# Fitting an antibody to the loops of FliW

How do you grip a surface where charged side chains and exposed backbone lie beside aromatic and aliphatic groups? A binder must cover the oily parts while offering new partners to the polar groups it takes out of water. That is the problem at this site on flagellar assembly factor FliW, from Campylobacterota.

Target sequence: MQKYDVKGSILGFEDTLKVEISEIDELFSTIKDTDNEDIVFTIINPYALREYSFDLPSDIKVILGINEKSNVSVYNVVVIQKPLENSTINFLAPIVVNNDNNKIAQAVLDAKRHPDFGMTESIKSFKE

Starting antibody Fv: VH: QVQLQESGPGLVKPSETLSLTCTVSGFLNFNTYIHWVRQAPGKGLEWLGVIHTNGITHYNTPFTSRLTISVDTSKNQFSLKLSSVTAADTAVYYCARSYNYYFDHWGQGTLVTVSS VL: EIVLTQSPDFQSVTPKEKVTITCRASQSVRFHLHWYQQKPDQSPKLLIKHATELASGIPSRFSGSGSGTDFTLTINSLEAEDAATYYCQQTRGLTYTFGQGTKLEIK

This is the structural model for those sequences.
Amino acid sequence: MQKYDVKGSILGFEDTLKVEISEIDELFSTIKDTDNEDIVFTIINPYALREYSFDLPSDIKVILGINEKSNVSVYNVVVIQKPLENSTINFLAPIVVNNDNNKIAQAVLDAKRHPDFGMTESIKSFKE
Amino acid sequence: QVQLQESGPGLVKPSETLSLTCTVSGFLNFNTYIHWVRQAPGKGLEWLGVIHTNGITHYNTPFTSRLTISVDTSKNQFSLKLSSVTAADTAVYYCARSYNYYFDHWGQGTLVTVSS
Amino acid sequence: EIVLTQSPDFQSVTPKEKVTITCRASQSVRFHLHWYQQKPDQSPKLLIKHATELASGIPSRFSGSGSGTDFTLTINSLEAEDAATYYCQQTRGLTYTFGQGTKLEIK
């Protein structure tokens, strides 16, 4: 398992400073606070569900040390529902990982620049 | 500026595998998608599938059993393999890049003929 | 699968006239609809993105309108170089589709 240093804060988990990411399958992973095992949340691979293009905010590039050559991973936070297809995803606040230096941050995207992104989009809405 | 160039054999025998490469000049960033589109002679455009630079693929439903799209990011090369070809697979094959859903850069296309 | 149906399939038109091409989707694609121009023996070229936005370098005589299921490409004063085949494309889901194309010829 790889450990990551949180830069800035993750919405709803502002005290979390270091995390582990564990893959469940091609779609789902978990983020776990390494200093508080009670803090675990689910993330999703957006590229399995949709085309997910966005401009990374300049402050996020700086705090993560991202350039054109960086090995970057992107995830989105999921609120799990029953049935699983009704689970909701926040596409306006991606989790961004620089795998070259093991830094992680949550970006907040400008909704005006991304009218096709919502804060509570269901997984079912991306099934054909 | 991003430029795309398709390459591969122009003639493929029936039942064999069609294999093409899309070489991308310019920098690829983490948000790059490469699509494959074909056009049979005198016909319209047919979307085949897409690959993200992280290797995630999505295929058009009729092709899921025959199509493989792959990437070698160290060479900026994207590959298409279509198995068990027939004359119906004769077409011009394009690679195209999307950044914000629409295809903003297209290769020039390469004709592949399936014939004995 | 989202089917896109263009009208007309073919049109012979006089220079300087207004041309309208329509694209109807089998279900809503919201604004995820794009238009391409393809001249003989050339790759497609992006004309209109997200239903209404003119792509970079495209003449202002081209415009797009519509949302949901009904979309229109308009060429306000046709020029000889506009003889081409025009395609609409939807990108709503993971499976993209093109319309069947509309061929314009100049009289």
């Amino acid at each position: 398992m790889q450990k990551y240093d949180v830069k800035g804060s993750i919405l709803g988990f502002e005290d979390t400073l270091k995390v582990e990411i564990s893959e469940i399958d091609e779609l789902f992973s978990t983020i776990k606070d390494t200093d508080n095992e009670d803090i675990v949340f689910t993330i999703i691979n957006p590229y399995a569900l949709r085309e997910y293009s966005f401009d990374l905010p300049s402050d996020i590039k700086v705090i993560l040390g991202i350039n054109e050559k960086s090995n970057v991973s992107v995830y989105n936070v999921v609120v799990i529902q029953k049935p699983l297809e009704n689970s909701t995803i926040n596409f306006l606040a991606p989790i961004v990982v620089n795998n070259d230096n093991n830094k992680i941050a949550q970006a907040v995207l400008d909704a005006k620049r991304h009218p096709d992104f919502g804060m509570t989009e269901s997984i079912k809405s991306f099934k054909e | 500026q991003v430029q795309l160039q398709e390459s591969g054999p122009g003639l493929v025998k029936p039942s064999e595998t069609l294999s093409l490469t899309c070489t991308v000049s310019g920098f690829l960033n983490f948000n790059t998608y490469i699509h494959w589109v074909r056009q049979a002679p005198g016909k319209g455009l047919e979307w085949l599938g897409v690959i993200h630079t992280n290797g995630i693929t999505h295929y058009n439903t009729p092709f899921t059993s025959r199509l493989t799209i792959s990437v070698d990011t160290s060479k900026n090369q994207f590959s298409l393999k279509l198995s068990s070809v027939t004359a119906a697979d004769t077409a011009v094959y394009y690679c195209a890049r999307s950044y914000n859903y629409y295809f903003d850069h297209w290769g020039q296309g390469t004709l592949v003929t399936v014939s004995s | 699968e989202i089917v896109l149906t263009q009208s007309p399939d073919f049109q012979s038109v006089t220079p300087k006239e207004k041309v309208t091409i329509t694209c109807r989707a089998s279900q809503s694609v919201r604004f995820h609809l794009h238009w391409y121009q393809q001249k003989p023996d050339q790759s497609p070229k992006l004309l209109i993105k997200h239903a209404t936005e003119l792509a970079s370098g495209i003449p202002s005589r081209f415009s797009g309108s519509g949302s949901g299921t009904d979309f229109t490409l308009t060429i306000n004063s046709l020029e000889a170089e506009d003889a081409a085949t025009y395609y609409c494309q939807q990108t709503r889901g993971l499976t993209y589709t093109f319309g069947q194309g509309t061929k314009l010829e100049i009289k």

Nothing here is measured: the structures and the effects on binding are all computed. Numbering is sequential along each chain. Each design modifies the parent sequence, the best so far, and its substitutions carry forward only if it improves on that parent.

## 1. Light-chain position 32

Does H to Y at light-chain position 32 damage the interface?

Prediction: Yes, binding likely suffers. Light-chain H32 rests against target D116, whereas the tyrosine design has no reliable placement on FliW. The larger ring may fit poorly here.

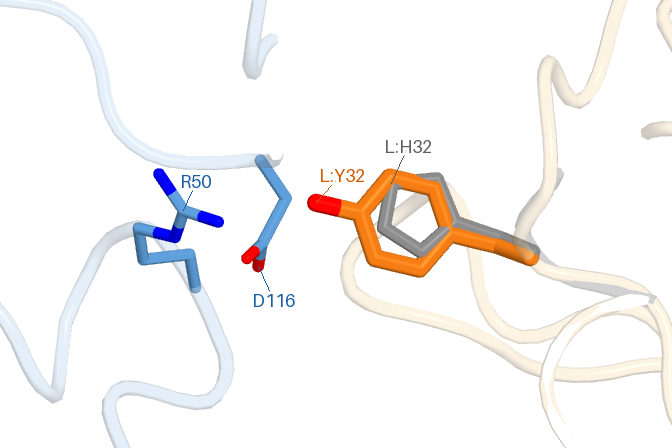
Light-chain H (gray) to Y (orange) at position 32, laid onto the parent's pose, with target R50 and D116 in blue. These views use one predicted model apiece and draw its polar contacts as dashes; the text counts only contacts that most of the models share.

## 2. Heavy-chain position 99

Does Y to D at heavy-chain position 99 strengthen, weaken or preserve binding?

Prediction: It weakens binding greatly, by this estimate. The tyrosine hydrogen-bonds to target D55 and the F54 backbone, while its own backbone bonds to target S53. With aspartate, no convincing complex emerges, plausibly because target D55 and E51 repel the added negative charge.

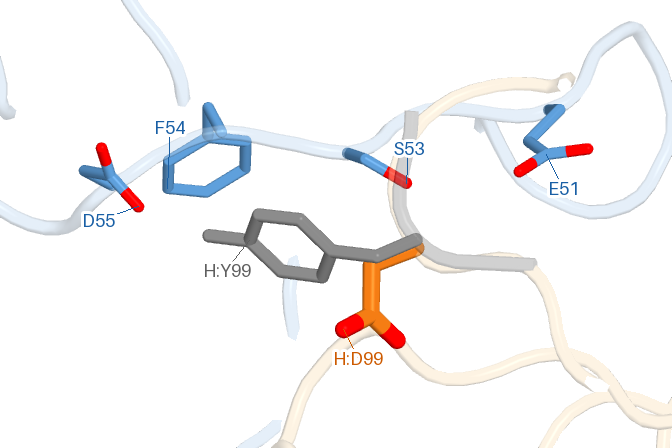
Heavy-chain Y to D at position 99, laid onto the parent's pose, with target E51, S53, F54 and D55.

## 3. Heavy-chain 58 and light-chain 32

H to I at heavy-chain position 58, with H to L at light-chain position 32: good idea or bad?

Prediction: Bad idea; modelled binding drops. Heavy-chain H58 bonds to the target Y47 backbone and touches target A48, while light-chain H32 meets target D116. Neither new side chain can hydrogen-bond, but the binding geometry becomes uncertain and the blame cannot be divided.

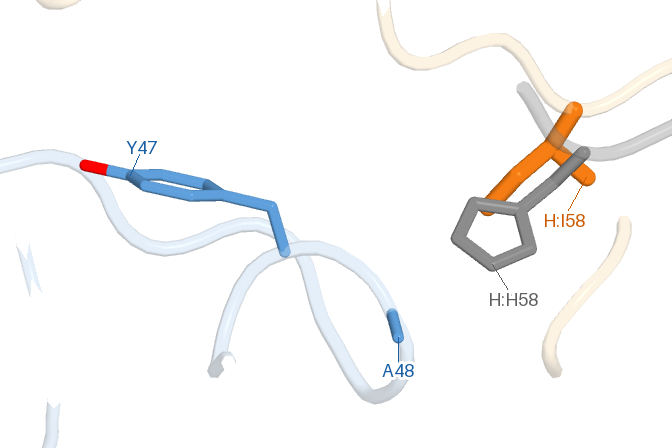
Heavy-chain H to I at position 58, with target Y47 and A48.

## 4. Heavy-chain position 98

Should S to P at heavy-chain position 98 go into affinity maturation?

Prediction: Optional; computed binding seems about the same, so the parent sequence stays. Serine hydrogen-bonds to target E51, which proline only grazes, and heavy-chain Y99 and Y101 also lose hydrogen bonds. A new salt bridge from light-chain R30 to target D116 may compensate.

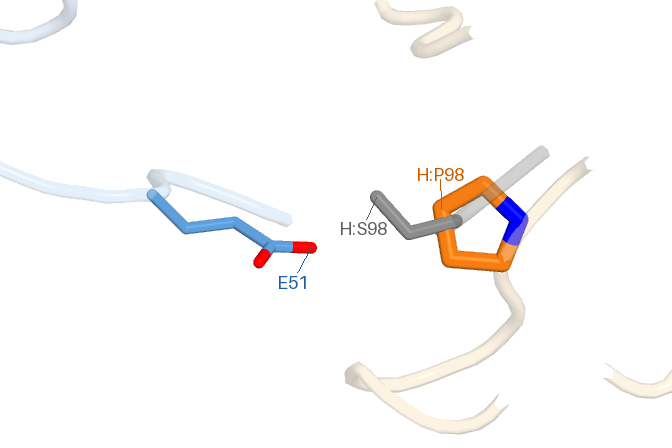
Heavy-chain S to P at position 98, with target E51.

## 5. Heavy-chain position 31

Does N to G at heavy-chain position 31 give tighter binding than the parent sequence?

Prediction: No; expected binding is far weaker. Asparagine hydrogen-bonds to target Y47 and the F54 backbone, and the glycine design cannot be placed with confidence. Removing the side chain probably costs contacts and may also loosen the loop.

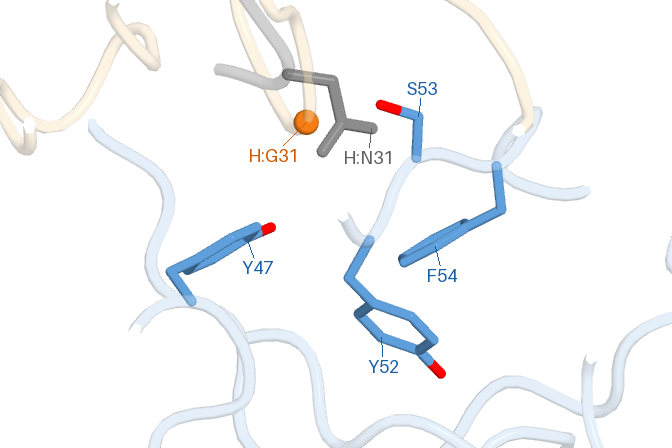
Heavy-chain N to G at position 31, with target Y47, Y52, S53 and F54.

## 6. Heavy-chain position 101

Does Y to V at heavy-chain position 101 harm the interface?

Prediction: Yes, binding likely suffers badly. This CDR-H3 tyrosine lies against target E51 and D116 and hydrogen-bonds to both, as well as to target R50. Valine yields no dependable pose, presumably because it lacks the ring's reach and polar tip.

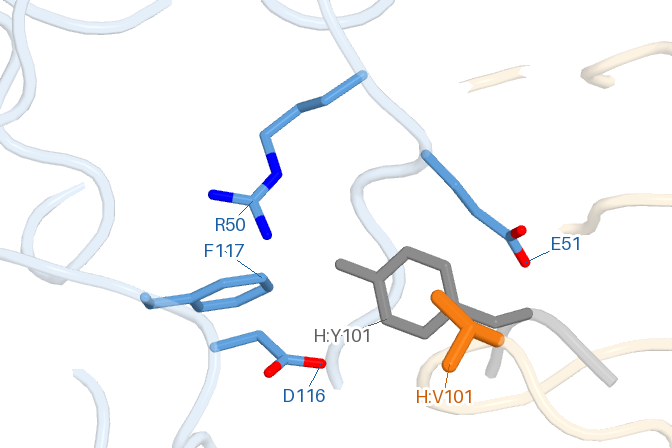
Heavy-chain Y to V at position 101, with target R50, E51, D116 and F117.

## 7. Heavy-chain 99 and light-chain 95

Do Y to S at heavy-chain position 99 and T to K at light-chain position 95 strengthen, weaken or preserve binding?

Prediction: They strengthen it, by this estimate, and both enter the parent sequence. Serine keeps the backbone bond to target S53 but gives up tyrosine's bonds to target F54 and D55. Light-chain position 95 has no lasting contact before or after.

Nearby, the heavy-chain F30 backbone gains a bond to target Y47, while heavy-chain N31 trades its bond to that residue for contact with target S53. Neither substitution can be credited alone.

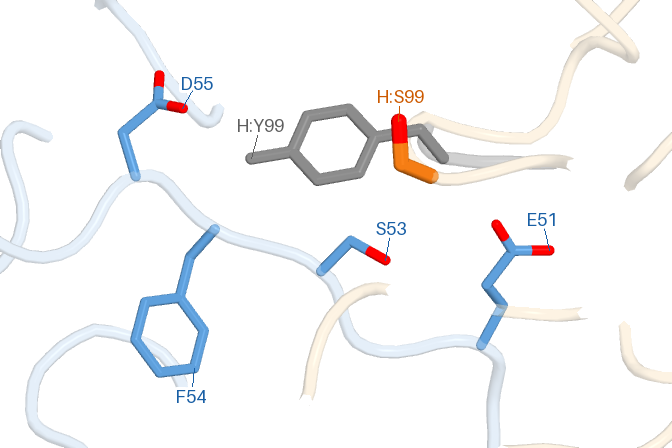
Heavy-chain Y to S at position 99, with target E51, S53, F54 and D55.

## 8. Heavy-chain position 33

Is Y to F at heavy-chain position 33 a good or bad idea?

Prediction: Bad idea; modelled binding drops sharply. In this parent, the tyrosine sits against target Y47 and E51 and bonds to the target Y52 backbone. Phenylalanine lacks only the hydroxyl, but no trustworthy pose emerges to show whether the missing bond causes the drop.

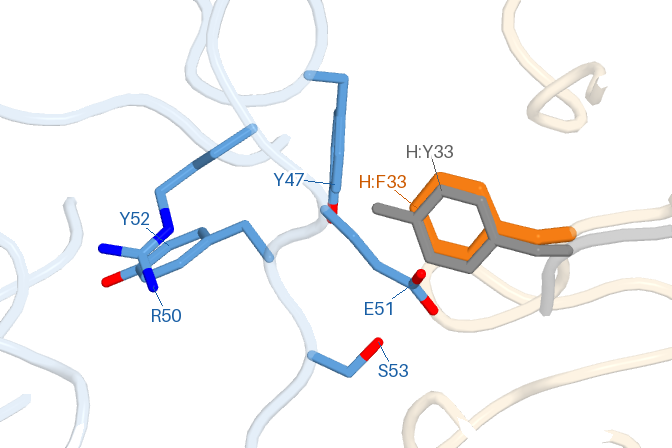
Heavy-chain Y to F at position 33, with target Y47, E51 and Y52.

## 9. Heavy-chain 28 and light-chain 96

Should L to Y at heavy-chain position 28 and Y to F at light-chain position 96 go into affinity maturation?

Prediction: No; they seem to undermine computed binding severely, leaving the pose unresolved. Heavy-chain L28 only brushes target E68, whereas light-chain Y96 hydrogen-bonds to target E51. Losing that hydroxyl is a plausible cause, though the bulkier heavy-chain residue could also contribute.

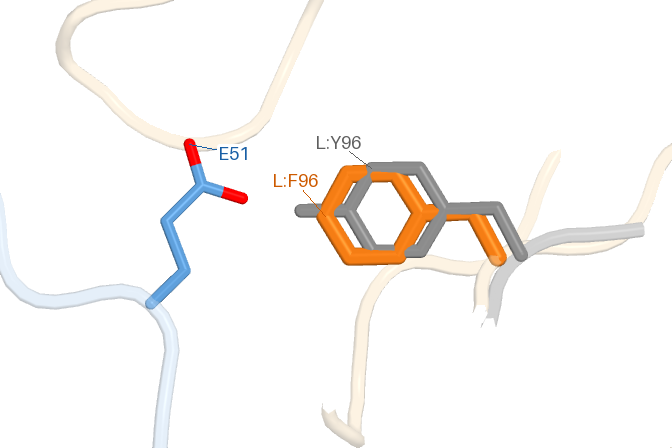
Light-chain Y to F at position 96, with target E51.

## 10. Heavy-chain position 54

Does N to Q at heavy-chain position 54 tighten binding?

Prediction: No, expected binding is essentially unchanged, and asparagine stays. It scarcely reaches target Y47, whereas the longer glutamine contacts target Y47 and S73 and bonds to the target V74 backbone. Heavy-chain S98, however, loses its bond to target E51, which may cancel the gain.

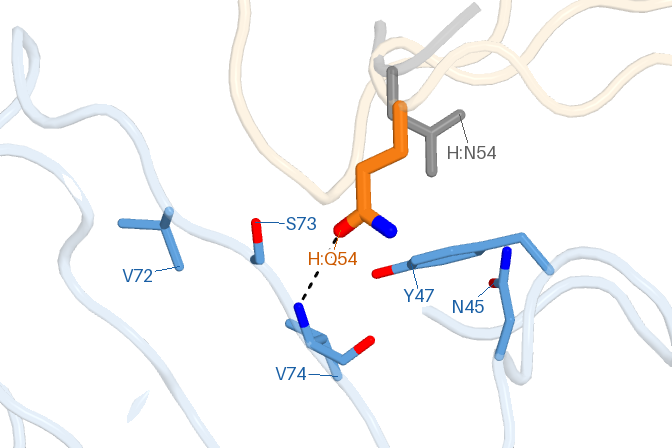
Heavy-chain N to Q at position 54, with target Y47, S73 and V74.

## 11. Heavy-chain position 33

Does Y to V at heavy-chain position 33 damage the interface?

Prediction: Yes, binding likely suffers. Valine only skims target E51 and loses tyrosine's contacts with target Y47 and Y52. The backbone bond from heavy-chain F30 to target Y47 also disappears. A short, branched side chain seems unable to fill the ring's space.

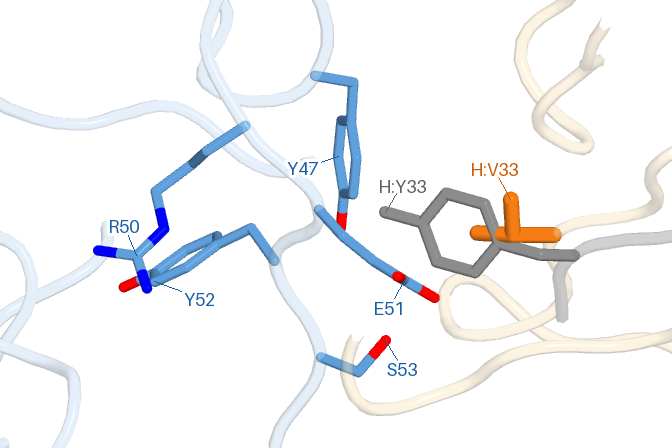
Heavy-chain Y to V at position 33, with target Y47, E51 and Y52.

## 12. Light-chain position 29

Does V to K at light-chain position 29 strengthen, weaken or preserve binding?

Prediction: It strengthens binding, by this estimate, and joins the parent sequence. Valine has no persistent target contact, while lysine just reaches target E128, suggesting a charge attraction.

The heavy-chain contacts shift too. Heavy-chain Y33 loses its bond to the target Y52 backbone and gains one to that of R50. Heavy-chain I56 moves from target Y47 to A48, and the heavy-chain N100 backbone gains a bond to target E51.

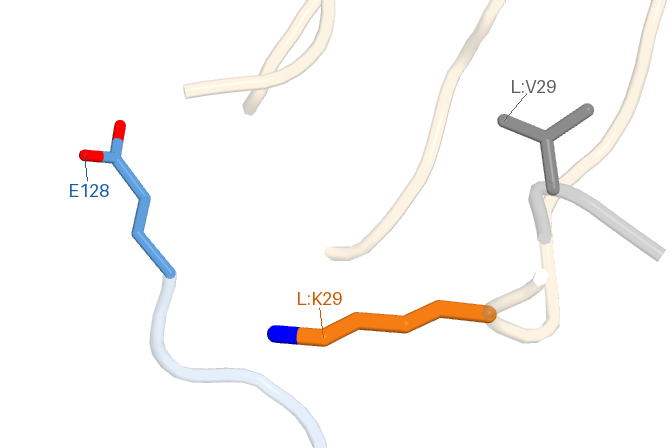
Light-chain V to K at position 29, with the old binder laid onto the new pose beside target E128.

## 13. Heavy-chain position 32

T to S at heavy-chain position 32: good idea or bad?

Prediction: Bad idea; modelled binding drops. Neither residue holds a contact with FliW. Light-chain L94 loses touch with target A48, yet heavy-chain Y33 and H58 gain bonds to the target backbone, so the contacts do not explain this result.

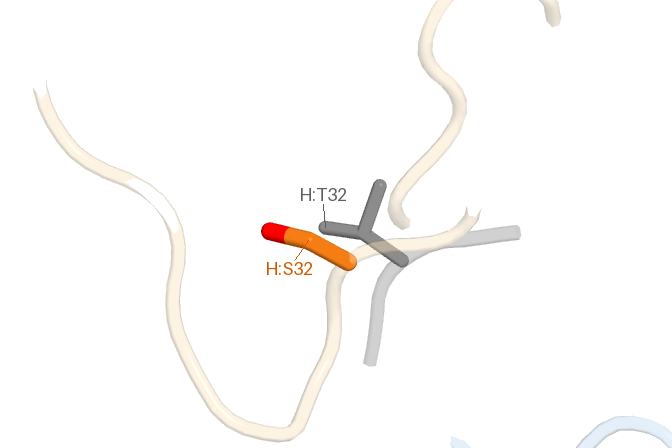
Heavy-chain T to S at position 32, with no target residue close enough to draw.

## 14. Heavy-chain 52 and light-chain 94

Do H to V at heavy-chain position 52 and L to D at light-chain position 94 belong in affinity maturation?

Prediction: Optional; computed binding seems unaffected, and neither is kept. Valine preserves histidine's contact with target Y47. Leucine lies against target A48, L49 and R50, but aspartate hardly meets the first two. New contacts from heavy-chain N31 and Y33 may offset the losses.

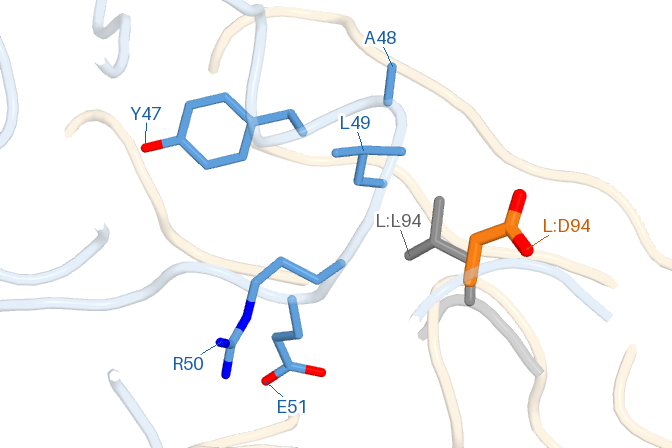
Light-chain L to D at position 94, with target A48, L49 and R50.

## 15. Heavy-chain 101 and light-chain 94

Do Y to D at heavy-chain position 101 and L to K at light-chain position 94 give tighter binding?

Prediction: No; expected binding is far weaker, with no credible pose. Charged groups replace both the ring against target E51 and the leucine against target A48, L49 and R50. Repulsion from E51, R50 or both is plausible, but this design cannot separate the effects.

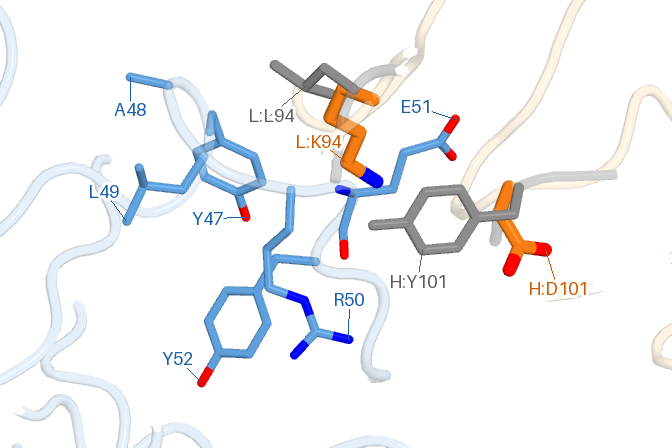
Heavy-chain Y to D at position 101 and light-chain L to K at position 94, laid onto the parent's pose, with target Y47 through Y52.

## 16. Heavy-chain position 33

Does Y to F at heavy-chain position 33 damage the interface of the current parent sequence?

Prediction: No, it likely benefits binding, and it is kept. The ring stays against target Y47 and E51 without tyrosine's bonds to the target Y47 and R50 backbones. Light-chain K95 gains a bond to the target K127 backbone.

The same substitution fares far worse in design 8, whose parent differs only in lacking light-chain K29. That lysine may support an arrangement in which the hydroxyl is dispensable.

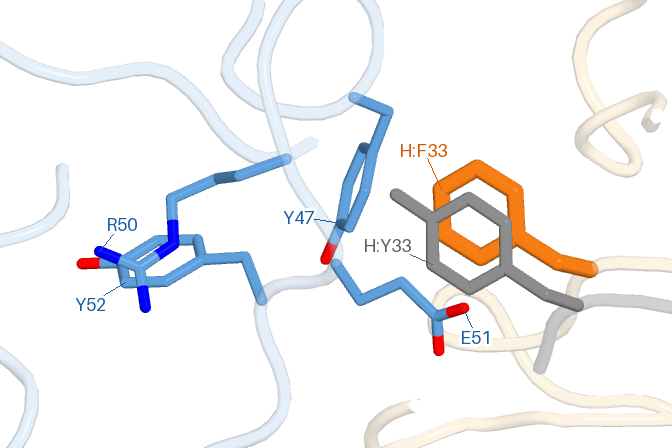
Heavy-chain Y to F at position 33, with target Y47, R50, E51 and Y52.

## 17. Heavy-chain positions 99 and 101

Do heavy-chain S to Y at position 99 and Y to G at position 101 strengthen, weaken or preserve binding?

Prediction: They weaken it greatly, by this estimate. Heavy-chain Y99 rests on target S53, which serine only grazes. Heavy-chain G101 keeps a backbone bond to target E51 but loses the ring's packing, and heavy-chain F30, N31 and I56 also shed contacts. Design 6 suggests that the missing ring matters, though this pair does not isolate it.

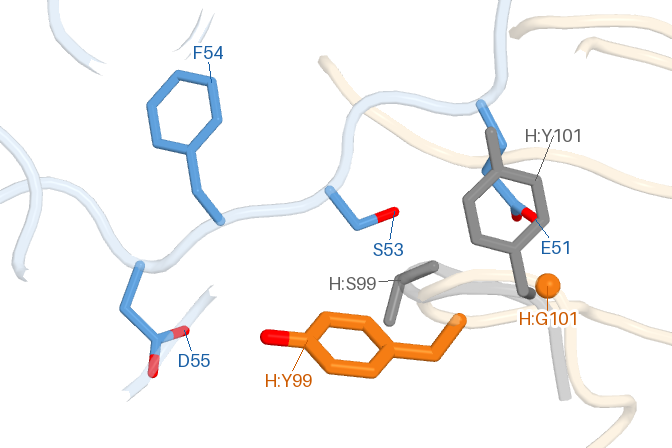
Heavy-chain S to Y at position 99 and Y to G at position 101, with the old binder laid onto the new pose beside target E51, S53, F54 and D55.

## What the predictions favor

Design 16 is the overall best, with a confidently modelled interface and far better predicted binding than the start. It carries heavy-chain F33 and S99 and light-chain K29 and K95.

Final sequence: VH: QVQLQESGPGLVKPSETLSLTCTVSGFLNFNTFIHWVRQAPGKGLEWLGVIHTNGITHYNTPFTSRLTISVDTSKNQFSLKLSSVTAADTAVYYCARSSNYYFDHWGQGTLVTVSS VL: EIVLTQSPDFQSVTPKEKVTITCRASQSKRFHLHWYQQKPDQSPKLLIKHATELASGIPSRFSGSGSGTDFTLTINSLEAEDAATYYCQQTRGLKYTFGQGTKLEIK

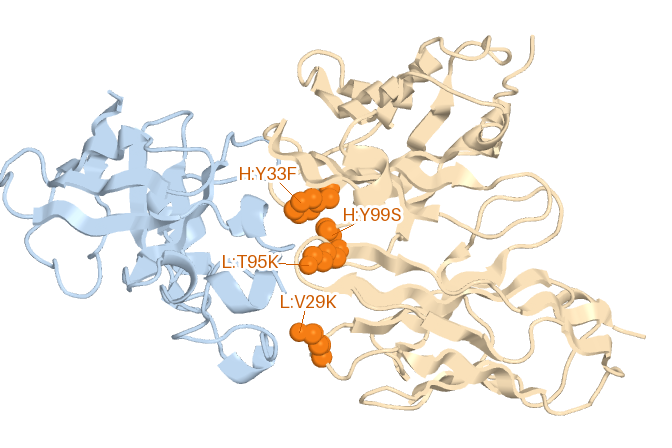
The final complex, with FliW pale blue, the binder pale orange and side chains that differ from the start as orange spheres.

The predictions favor surrounding target E51 with rings and hydrogen-bond donors: heavy-chain Y101, S98 and the N100 backbone, plus light-chain Y96. They favor an aromatic residue at heavy-chain position 33, against target Y47 and E51, with the choice of F or Y depending on the rest of the sequence.

Around this center, heavy-chain N31 and H58 supply polar contacts, and heavy-chain F30 covers hydrophobic target F54, V72 and V74. At the edge, lysines suit the target's tail: light-chain K29 forms a salt bridge with target E128, and light-chain K95 bonds to the backbone of target K127 and E128.

The predictions argue against aspartate at heavy-chain position 99, smaller side chains at heavy-chain positions 31, 32, 33 and 101, and tyrosine at light-chain position 32. Overall, they favor keeping the aromatic center and adding complementary charge at its edge.